Scientist: The target is DnaA, the chromosomal replication initiator protein of Paramagnetospirillum marisnigri, or possibly one domain of it. Its site is largely helical, with hydrophobic side chains and several arginines.

The target sequence is MPYVRARWSAMLVLRQVGGLALVRIAMLLRRRDHTTILNGIRRAEVHMRADPDYRDAVERVRQVALAAKFGRQP

Our first template, a 91-residue minibinder, is SKSKKEKEAEEALEEAKNLQKLLKEVKKDKKKGKKKKDIEEDKEDIRLGLDVGNAIVLLIKEDGDDALADAIEAMEDALDDAEDEFDEIFS

Predicted structure:
């Protein structure tokens, strides 16, 4: 997938799994403005509803983040 | 003039390199006696950033775009360097 769409999935997962404030996500992703993060999350949510392949890709990123943050989950 | 894909690859590489840059700042802050709670927060956030970053590289690789192969390798190398720095600081 294009990097822009992959970056949107990262923003969403950092927010949902990490619970990070938008400014912290912006810092991690080298973005100057936290509104870019908010827009990216909204874009990810829209594309997940419209594109099953994207939804499955975002879910794979979420599972990696969950496994890393919480260890193995039964 | 660079293509859209080349500009995105350059941006992606700089974003991957940013994690090691943040870790170097955490290392300096730790030496300066920054509060342990703040250091631990930075550690957890960067750890998650690394994990998500590695997952994102896998998504980009799945498209199999040969034009991005060098950029993907550079991103993987940048994330590996950040992993090594993380382990140096916190292991």
């Amino acid at each position: 997938m294009p990097y822009v769409r992959a970056r949107w999935s990262a923003m969403l997962v950092l927010r949902q799994v990490g619970g990070l404030a938008l400014v912290r996500i912006a810092m991690l992703l080298r973005r100057r403005d936290h509104t870019t993060i908010l827009n990216g999350i909204r874009r990810a949510e829209v594309h997940m509803r419209a594109d099953p392949d994207y939804r499955d890709a975002v879910e794979r990123v979420r599972q990696v983040a969950l496994a890393a943050k919480f260890g193995r989950q039964p | 003039s660079k293509s859209k894909k080349e500009k995105e690859a350059e941006e992606a590489l700089e974003e991957a390199k940013n994690l090691q840059k943040l870790l170097k700042e955490v290392k300096k802050d730790k030496k300066k006696g920054k509060k342990k709670k703040d250091i631990e927060e930075d550690k957890e956030d960067i750890r998650l950033g690394l994990d998500v970053g590695n997952a994102i590289v896998l998504l980009i690789k799945e498209d199999g775009d040969d034009a991005l192969a060098d950029a993907i390798e550079a991103m993987e190398d940048a994330l590996d360097d950040a992993e090594d720095e993380f382990d140096e600081i916190f292991s």

Colleague: Nothing here is measured in a lab: the structures are computed, and each effect is judged from the predicted interface. Every mutant is compared with the template, the best binder so far.

Scientist: Take glutamate 62 to phenylalanine and aspartate 63 to leucine, in binder helix 2. Glu62 salt-bridges target Arg60, and Asp63 hydrogen-bonds to the backbone of target Met1. If built, would this mutant beat the template?

Colleague: Probably not; it is predicted to fall far short. Neither new residue keeps a steady contact, plausibly because hydrophobic side chains cannot replace those polar bonds.

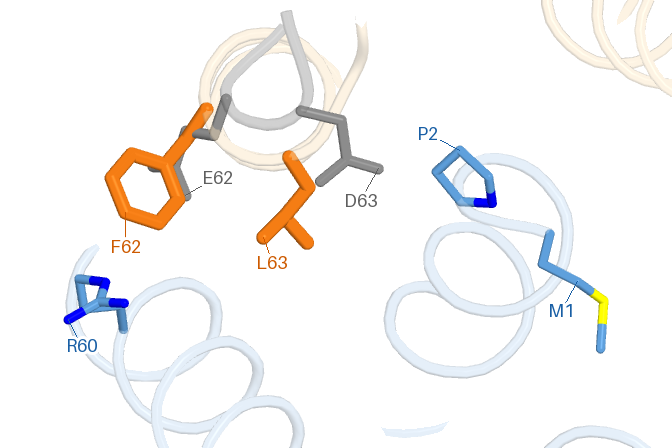
Aspartate 63 to leucine and glutamate 62 to phenylalanine near target Met1 and Arg60, with old side chains gray, new ones orange and target residues blue. The close-ups each come from a single predicted structure, whose polar contacts are dashed; the text goes by what most predictions agree on, which may be fewer bonds.

Scientist: In helix 2, Ile46 grazes target Leu28, while Leu59 rests on target Met1, Ala57 and Val61. Is isoleucine 46 to lysine with leucine 59 to glutamate an improvement?

Colleague: No, a large predicted regression, with no reliable placement of the binder. Putting charges against hydrophobic surface is a likely cause.

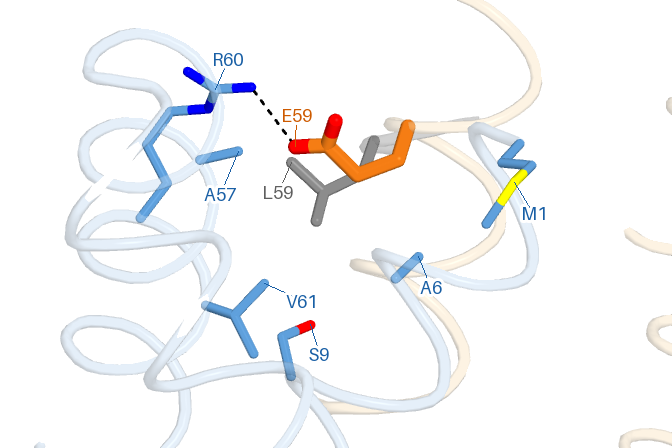
Leucine 59 to glutamate, with target Met1, Ala57 and Val61.

Scientist: Asn18 in helix 1 hydrogen-bonds to the target backbone at Met27 and Leu28. Asp45 in helix 2 salt-bridges target Arg24. Is asparagine 18 to glutamate with aspartate 45 to glutamate expected to favour binding?

Colleague: It strongly disfavours it in the prediction, again leaving no trustworthy pose. Glutamate cannot donate hydrogen bonds as asparagine does, and may be too long at 45.

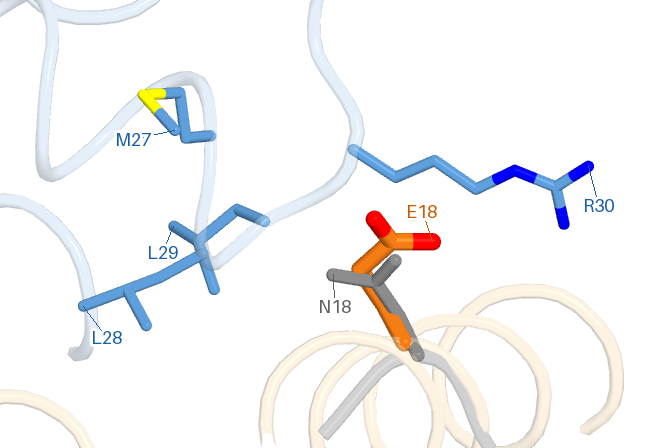
Asparagine 18 to glutamate, with target Met27, Leu28 and Arg30.

Scientist: Estimate the effect of aspartate 45 to serine, glutamate 62 to glutamine and aspartate 63 to glutamine. These acids meet target Arg24, Arg60 and Met1, respectively.

Colleague: The swaps are predicted to impair binding. Ser45 still touches target Arg24, Gln62 hydrogen-bonds to target Arg60, and Gln63 keeps the backbone bond. The lost salt bridges may be the cost.

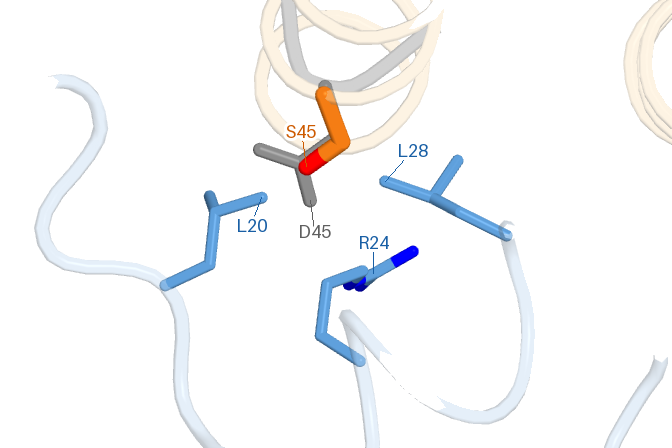
Aspartate 45 to serine, with target Leu20 and Arg24.

Scientist: In helix 1, Glu14 lies against target Arg30, and Asp29 has no regular partner. Is glutamate 14 to lysine with aspartate 29 to glutamate expected to harm binding?

Colleague: Yes, harm is predicted. Neither new residue holds the target, and binder Glu15 loses its bridge to target Arg7. Nearby arginines may repel the lysine.

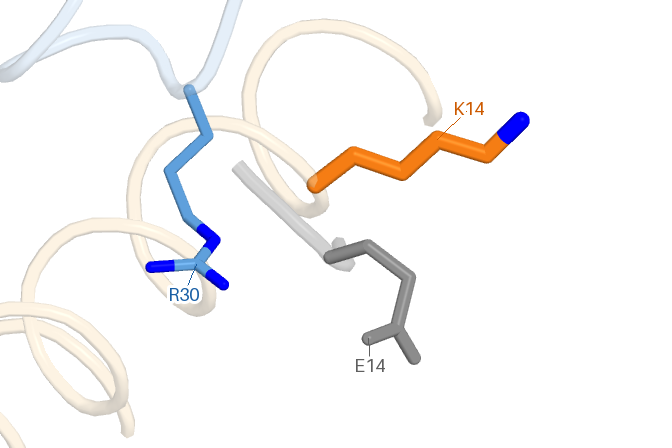
Glutamate 14 to lysine, with target Arg30.

Scientist: Is aspartate 45 to threonine with alanine 55 to asparagine harmful or helpful? Asp45 pairs with target Arg24; Ala55, further along helix 2, sits against target Val61 and Val64.

Colleague: Very harmful, the prediction suggests. Thr45 trades the salt bridge for a hydrogen bond, and Asn55 puts a polar amide against the valines. Either could be responsible.

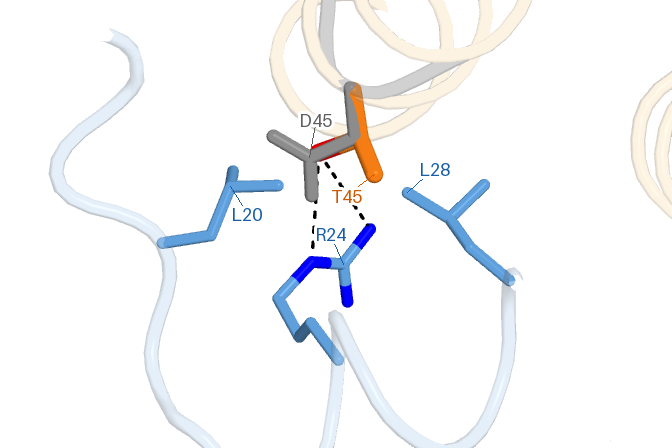
Aspartate 45 to threonine, with target Leu20, Arg24 and Leu28.

Scientist: In helix 2, Asp51 touches target Ala68, and Asp63 bonds to target Met1. Would aspartate 51 to glycine with aspartate 63 to asparagine outdo the template?

Colleague: Probably not; they are predicted to be about even. Gly51 hardly reaches the target, while Asn63 keeps the backbone bond, which apparently needs no charge.

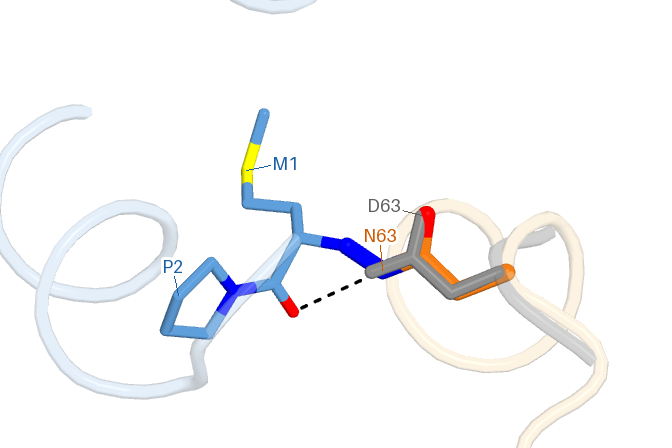
Aspartate 63 to asparagine, with target Met1 and Pro2.

Scientist: In helix 1, Glu11 bridges target Arg7 and Arg31, and Ala16 makes no lasting contact. Does glutamate 11 to aspartate with alanine 16 to isoleucine represent an improvement?

Colleague: Yes, a predicted improvement, and this becomes the template. Asp11 holds target Arg7, which binder Glu14 now also bridges, and binder Leu19 reaches target Leu28. Ile16 stays off the interface. The helix may sit more favourably, but neither swap can be credited alone.

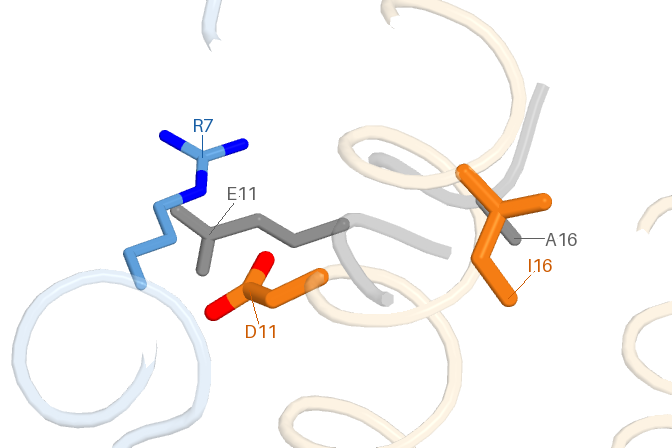
Glutamate 11 to aspartate and alanine 16 to isoleucine, with target Arg7 and the old binder overlaid on the new pose.

Scientist: Binder Ala55 faces target Val61 and Val64, and Leu59 now meets target Val4, Ala57 and Arg60. In the prediction, does alanine 55 to methionine with leucine 59 to methionine favour binding or disfavour it?

Colleague: It is computed to disfavour it heavily. Met55 stays on the valines, but Met59 reaches target Ala6, Ser9 and Tyr54, and the pose shifts. The longer side chains may not fit the earlier arrangement.

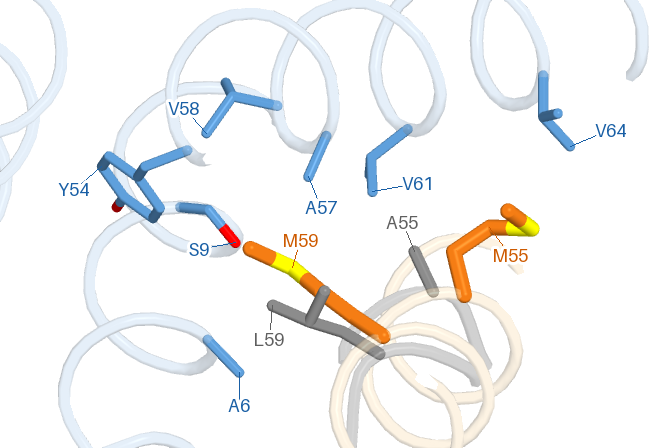
Leucine 59 to methionine and alanine 55 to methionine, with target Tyr54, Val61 and Val64 and the old binder overlaid on the new pose.

Scientist: What is your estimate for glutamate 8 to lysine, glutamate 15 to glutamine and glutamate 41 to leucine? In helix 1, Glu8 bonds to the target backbone at Arg5 and Ala6, and Glu15 bridges target Arg7 and Arg31. Glu41 in helix 2 bridges target Arg24.

Colleague: Binding is expected to suffer. Lys8 only skims the target, Gln15 hydrogen-bonds to target Arg31, and Leu41 leans on target Arg24, Met27 and Leu28. Removing acids probably weakens attraction to this basic surface.

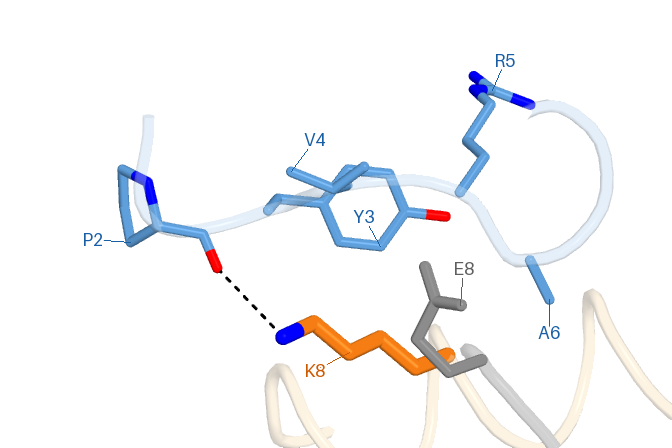
Glutamate 8 to lysine, with target Tyr3, Arg5 and Ala6.

Scientist: Consider glutamate 8 to glycine, glutamate 15 to aspartate and isoleucine 60 to phenylalanine. The glutamates have those same partners, and Ile60 in helix 2 brushes target Val4. Is harm likely?

Colleague: No, a benefit is predicted, and all three swaps enter the template. Gly8 makes little contact, Asp15 keeps the bridge to target Arg7, and Phe60 settles against target Tyr3 and Ala6. The ring may fill unused space, though its contribution is not isolated.

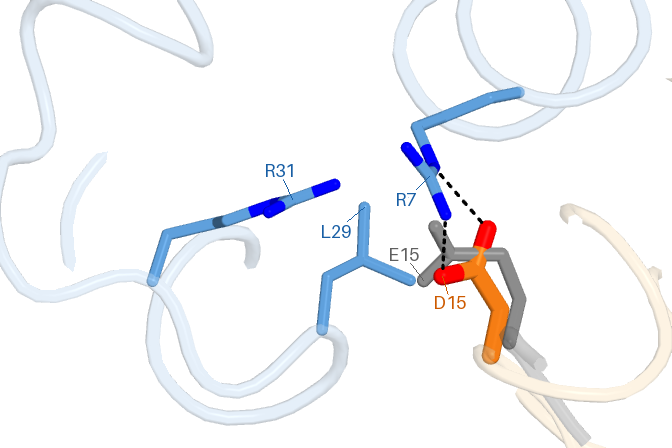
Glutamate 15 to aspartate, with target Arg7, Leu29 and Arg31.

Scientist: Leu58 in helix 2 touches target Val64; Glu73 in helix 3 has no steady partner. Does leucine 58 to threonine with glutamate 73 to alanine help or hurt?

Colleague: It hurts, as modelled. Thr58 merely grazes target Arg60, and Ala73 remains off the interface. Threonine is probably too short to cover the valine.

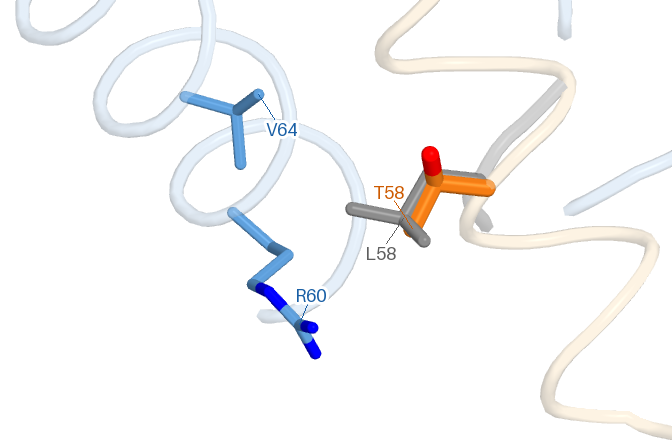
Leucine 58 to threonine, with target Arg60 and Val64.

Scientist: Would leucine 58 to glutamine with aspartate 63 to glutamate beat the template? Leu58 covers target Val64, and Asp63 now hydrogen-bonds to target Tyr3.

Colleague: Probably not; it is expected to fall short. Glu63 keeps that bond, but Gln58 loses hold of the target, again suggesting that hydrophobic contact at 58 matters.

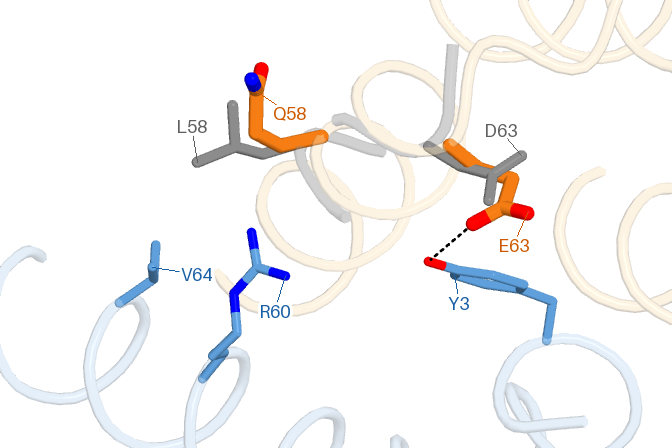
Aspartate 63 to glutamate and leucine 58 to glutamine, with target Tyr3, Arg60 and Val64.

Scientist: In helix 2, Asp42 and Asp45 bridge target Arg24, and Leu48 nestles among target Leu14, Val17 and Leu20. Do aspartate 42 to alanine, aspartate 45 to serine and leucine 48 to alanine make an improvement?

Colleague: No, a large computed regression. Ala42 and Ala48 scarcely reach the target, and Ser45 retains only target Leu28. Losing charge pairing and hydrophobic packing together probably explains it.

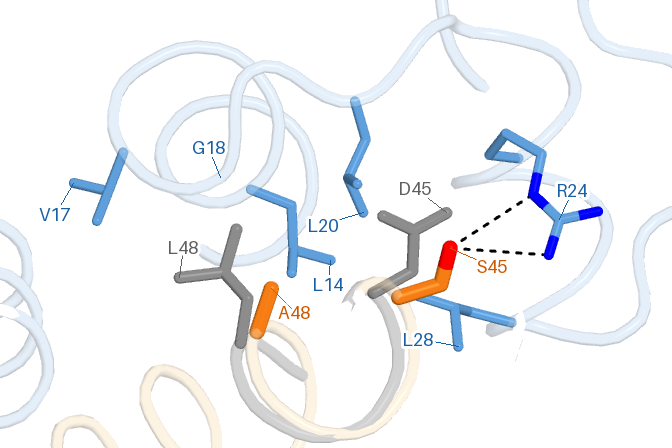
Aspartate 45 to serine and leucine 48 to alanine, with target Leu14, Val17, Leu20 and Arg24.

Scientist: Glu25 in helix 1 bridges target Arg30, and binder Asp63 bonds to target Tyr3. Is glutamate 25 to alanine with aspartate 63 to isoleucine expected to favour binding?

Colleague: It is predicted to disfavour it. Ala25 loses contact, and Ile63 touches the tyrosine without a hydrogen bond. Either missing polar interaction could matter.

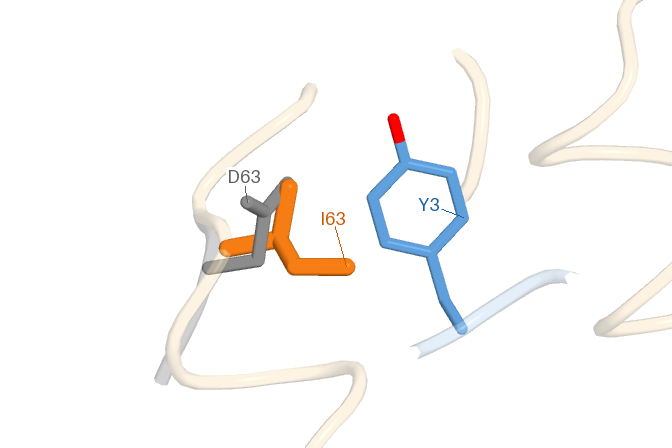
Aspartate 63 to isoleucine, with target Tyr3.

Scientist: Estimate aspartate 11 to glutamate with isoleucine 16 to alanine, restoring the starting residues. Asp11 has a salt bridge and a backbone hydrogen bond with target Arg7; Ile16 has no stable contact.

Colleague: Binding is predicted to improve, and this mutant becomes the template. Glu11 simply rests on target Arg7, while binder Leu59 and Phe60 gain target Pro2. The contacts do not clearly explain the gain. Since the opposite swaps help an earlier template, their effect seems to depend on the surrounding sequence.

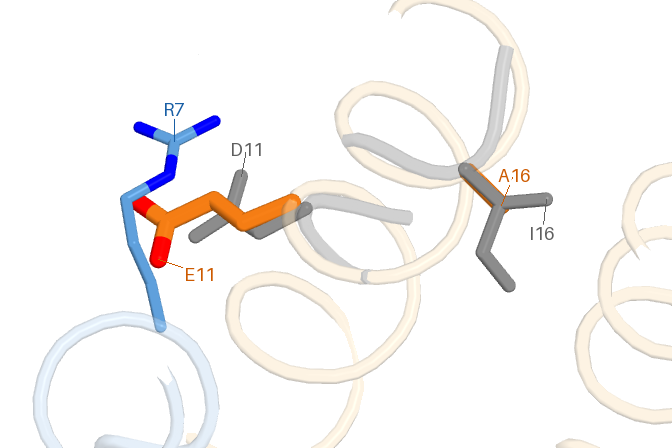
Aspartate 11 to glutamate and isoleucine 16 to alanine, with target Arg7.

Scientist: Binder Asp15 bridges target Arg7, and binder Glu41 bridges target Arg24. Is aspartate 15 to glutamate with glutamate 41 to aspartate likely to be harmful?

Colleague: Yes, severely so in the prediction. Those bridges disappear: Glu15 keeps only target Leu29, and Asp41 hardly meets its arginine. Charge is unchanged, so reach probably matters in this template.

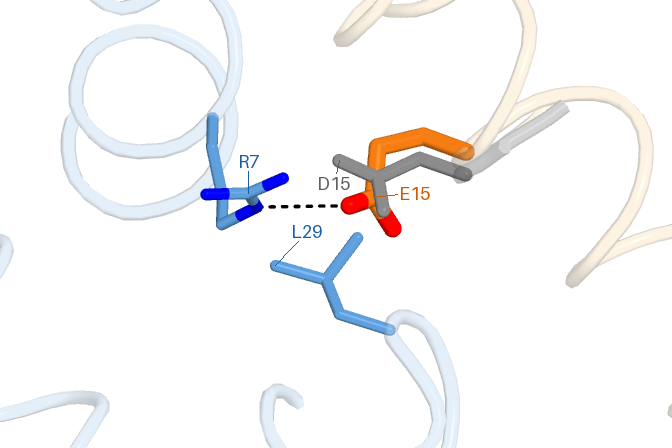
Aspartate 15 to glutamate, with target Arg7 and Leu29.

Scientist: Take alanine 9 to leucine, aspartate 45 to alanine and leucine 59 to phenylalanine. Ala9 in helix 1 skims target Tyr3, Asp45 bridges target Arg24, and Leu59 contacts target Pro2, Ala57 and Arg60. Harmful or helpful?

Colleague: Very harmful, as computed. Leu9 packs against target Tyr3 and Phe59 adds target Val61, but Ala45 keeps only target Leu28. The lost salt bridge may outweigh the added packing, or the extra bulk may fit poorly.

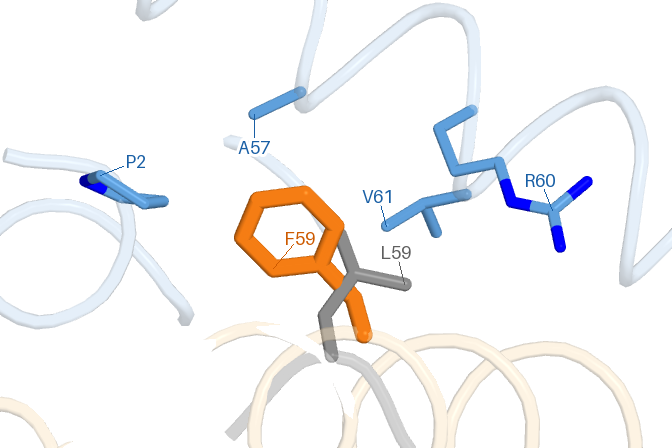
Leucine 59 to phenylalanine, with target Pro2, Ala57, Arg60 and Val61.

Scientist: Which design comes out best?

Colleague: The template with Glu11 and Ala16 restored. It differs from the start by glutamate 8 to glycine, glutamate 15 to aspartate and isoleucine 60 to phenylalanine, and is predicted to bind far better, with a confidently modelled interface.

Its sequence is SKSKKEKGAEEALEDAKNLQKLLKEVKKDKKKGKKKKDIEEDKEDIRLGLDVGNAIVLLFKEDGDDALADAIEAMEDALDDAEDEFDEIFS

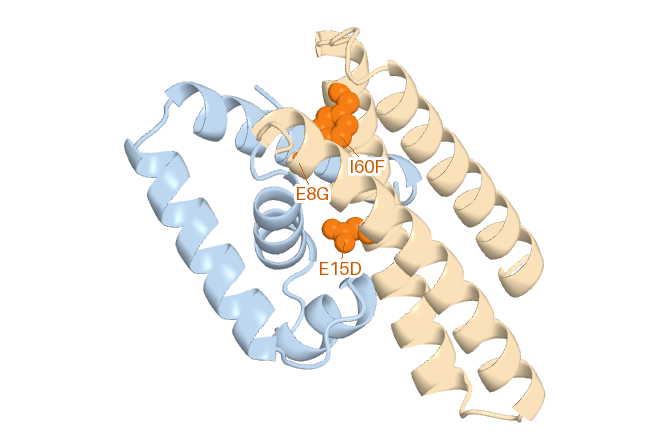
The final complex, with the target pale blue, the binder pale orange and side chains that differ from the start as orange spheres.

Scientist: What does this target want from a binder?

Colleague: The predictions favour a hydrophobic strip flanked by acids. On binder helix 2, Leu48, Val52, Ala55, Ile56, Leu58 and Leu59 cover the target surface around Ala10, Leu14, Ala57, Val61 and Val64. The best design keeps 55 small and leucines at 58 and 59, and meets target Tyr3 with an aromatic ring at 60 and a hydrogen-bonding side chain at 63.

The acids do best when they reach their arginines: binder Glu14 and Asp15 pair with target Arg7, binder Glu25 with target Arg30, binder Glu41, Asp42 and Asp45 with target Arg24, and binder Glu62 with target Arg60. Every mutant replacing binder Asp45 fares worse.

The predictions discourage removing those acids, treating aspartate and glutamate as interchangeable, and putting polar or oversized residues in the strip. Because every mutant combines swaps, these preferences for single positions remain inferences.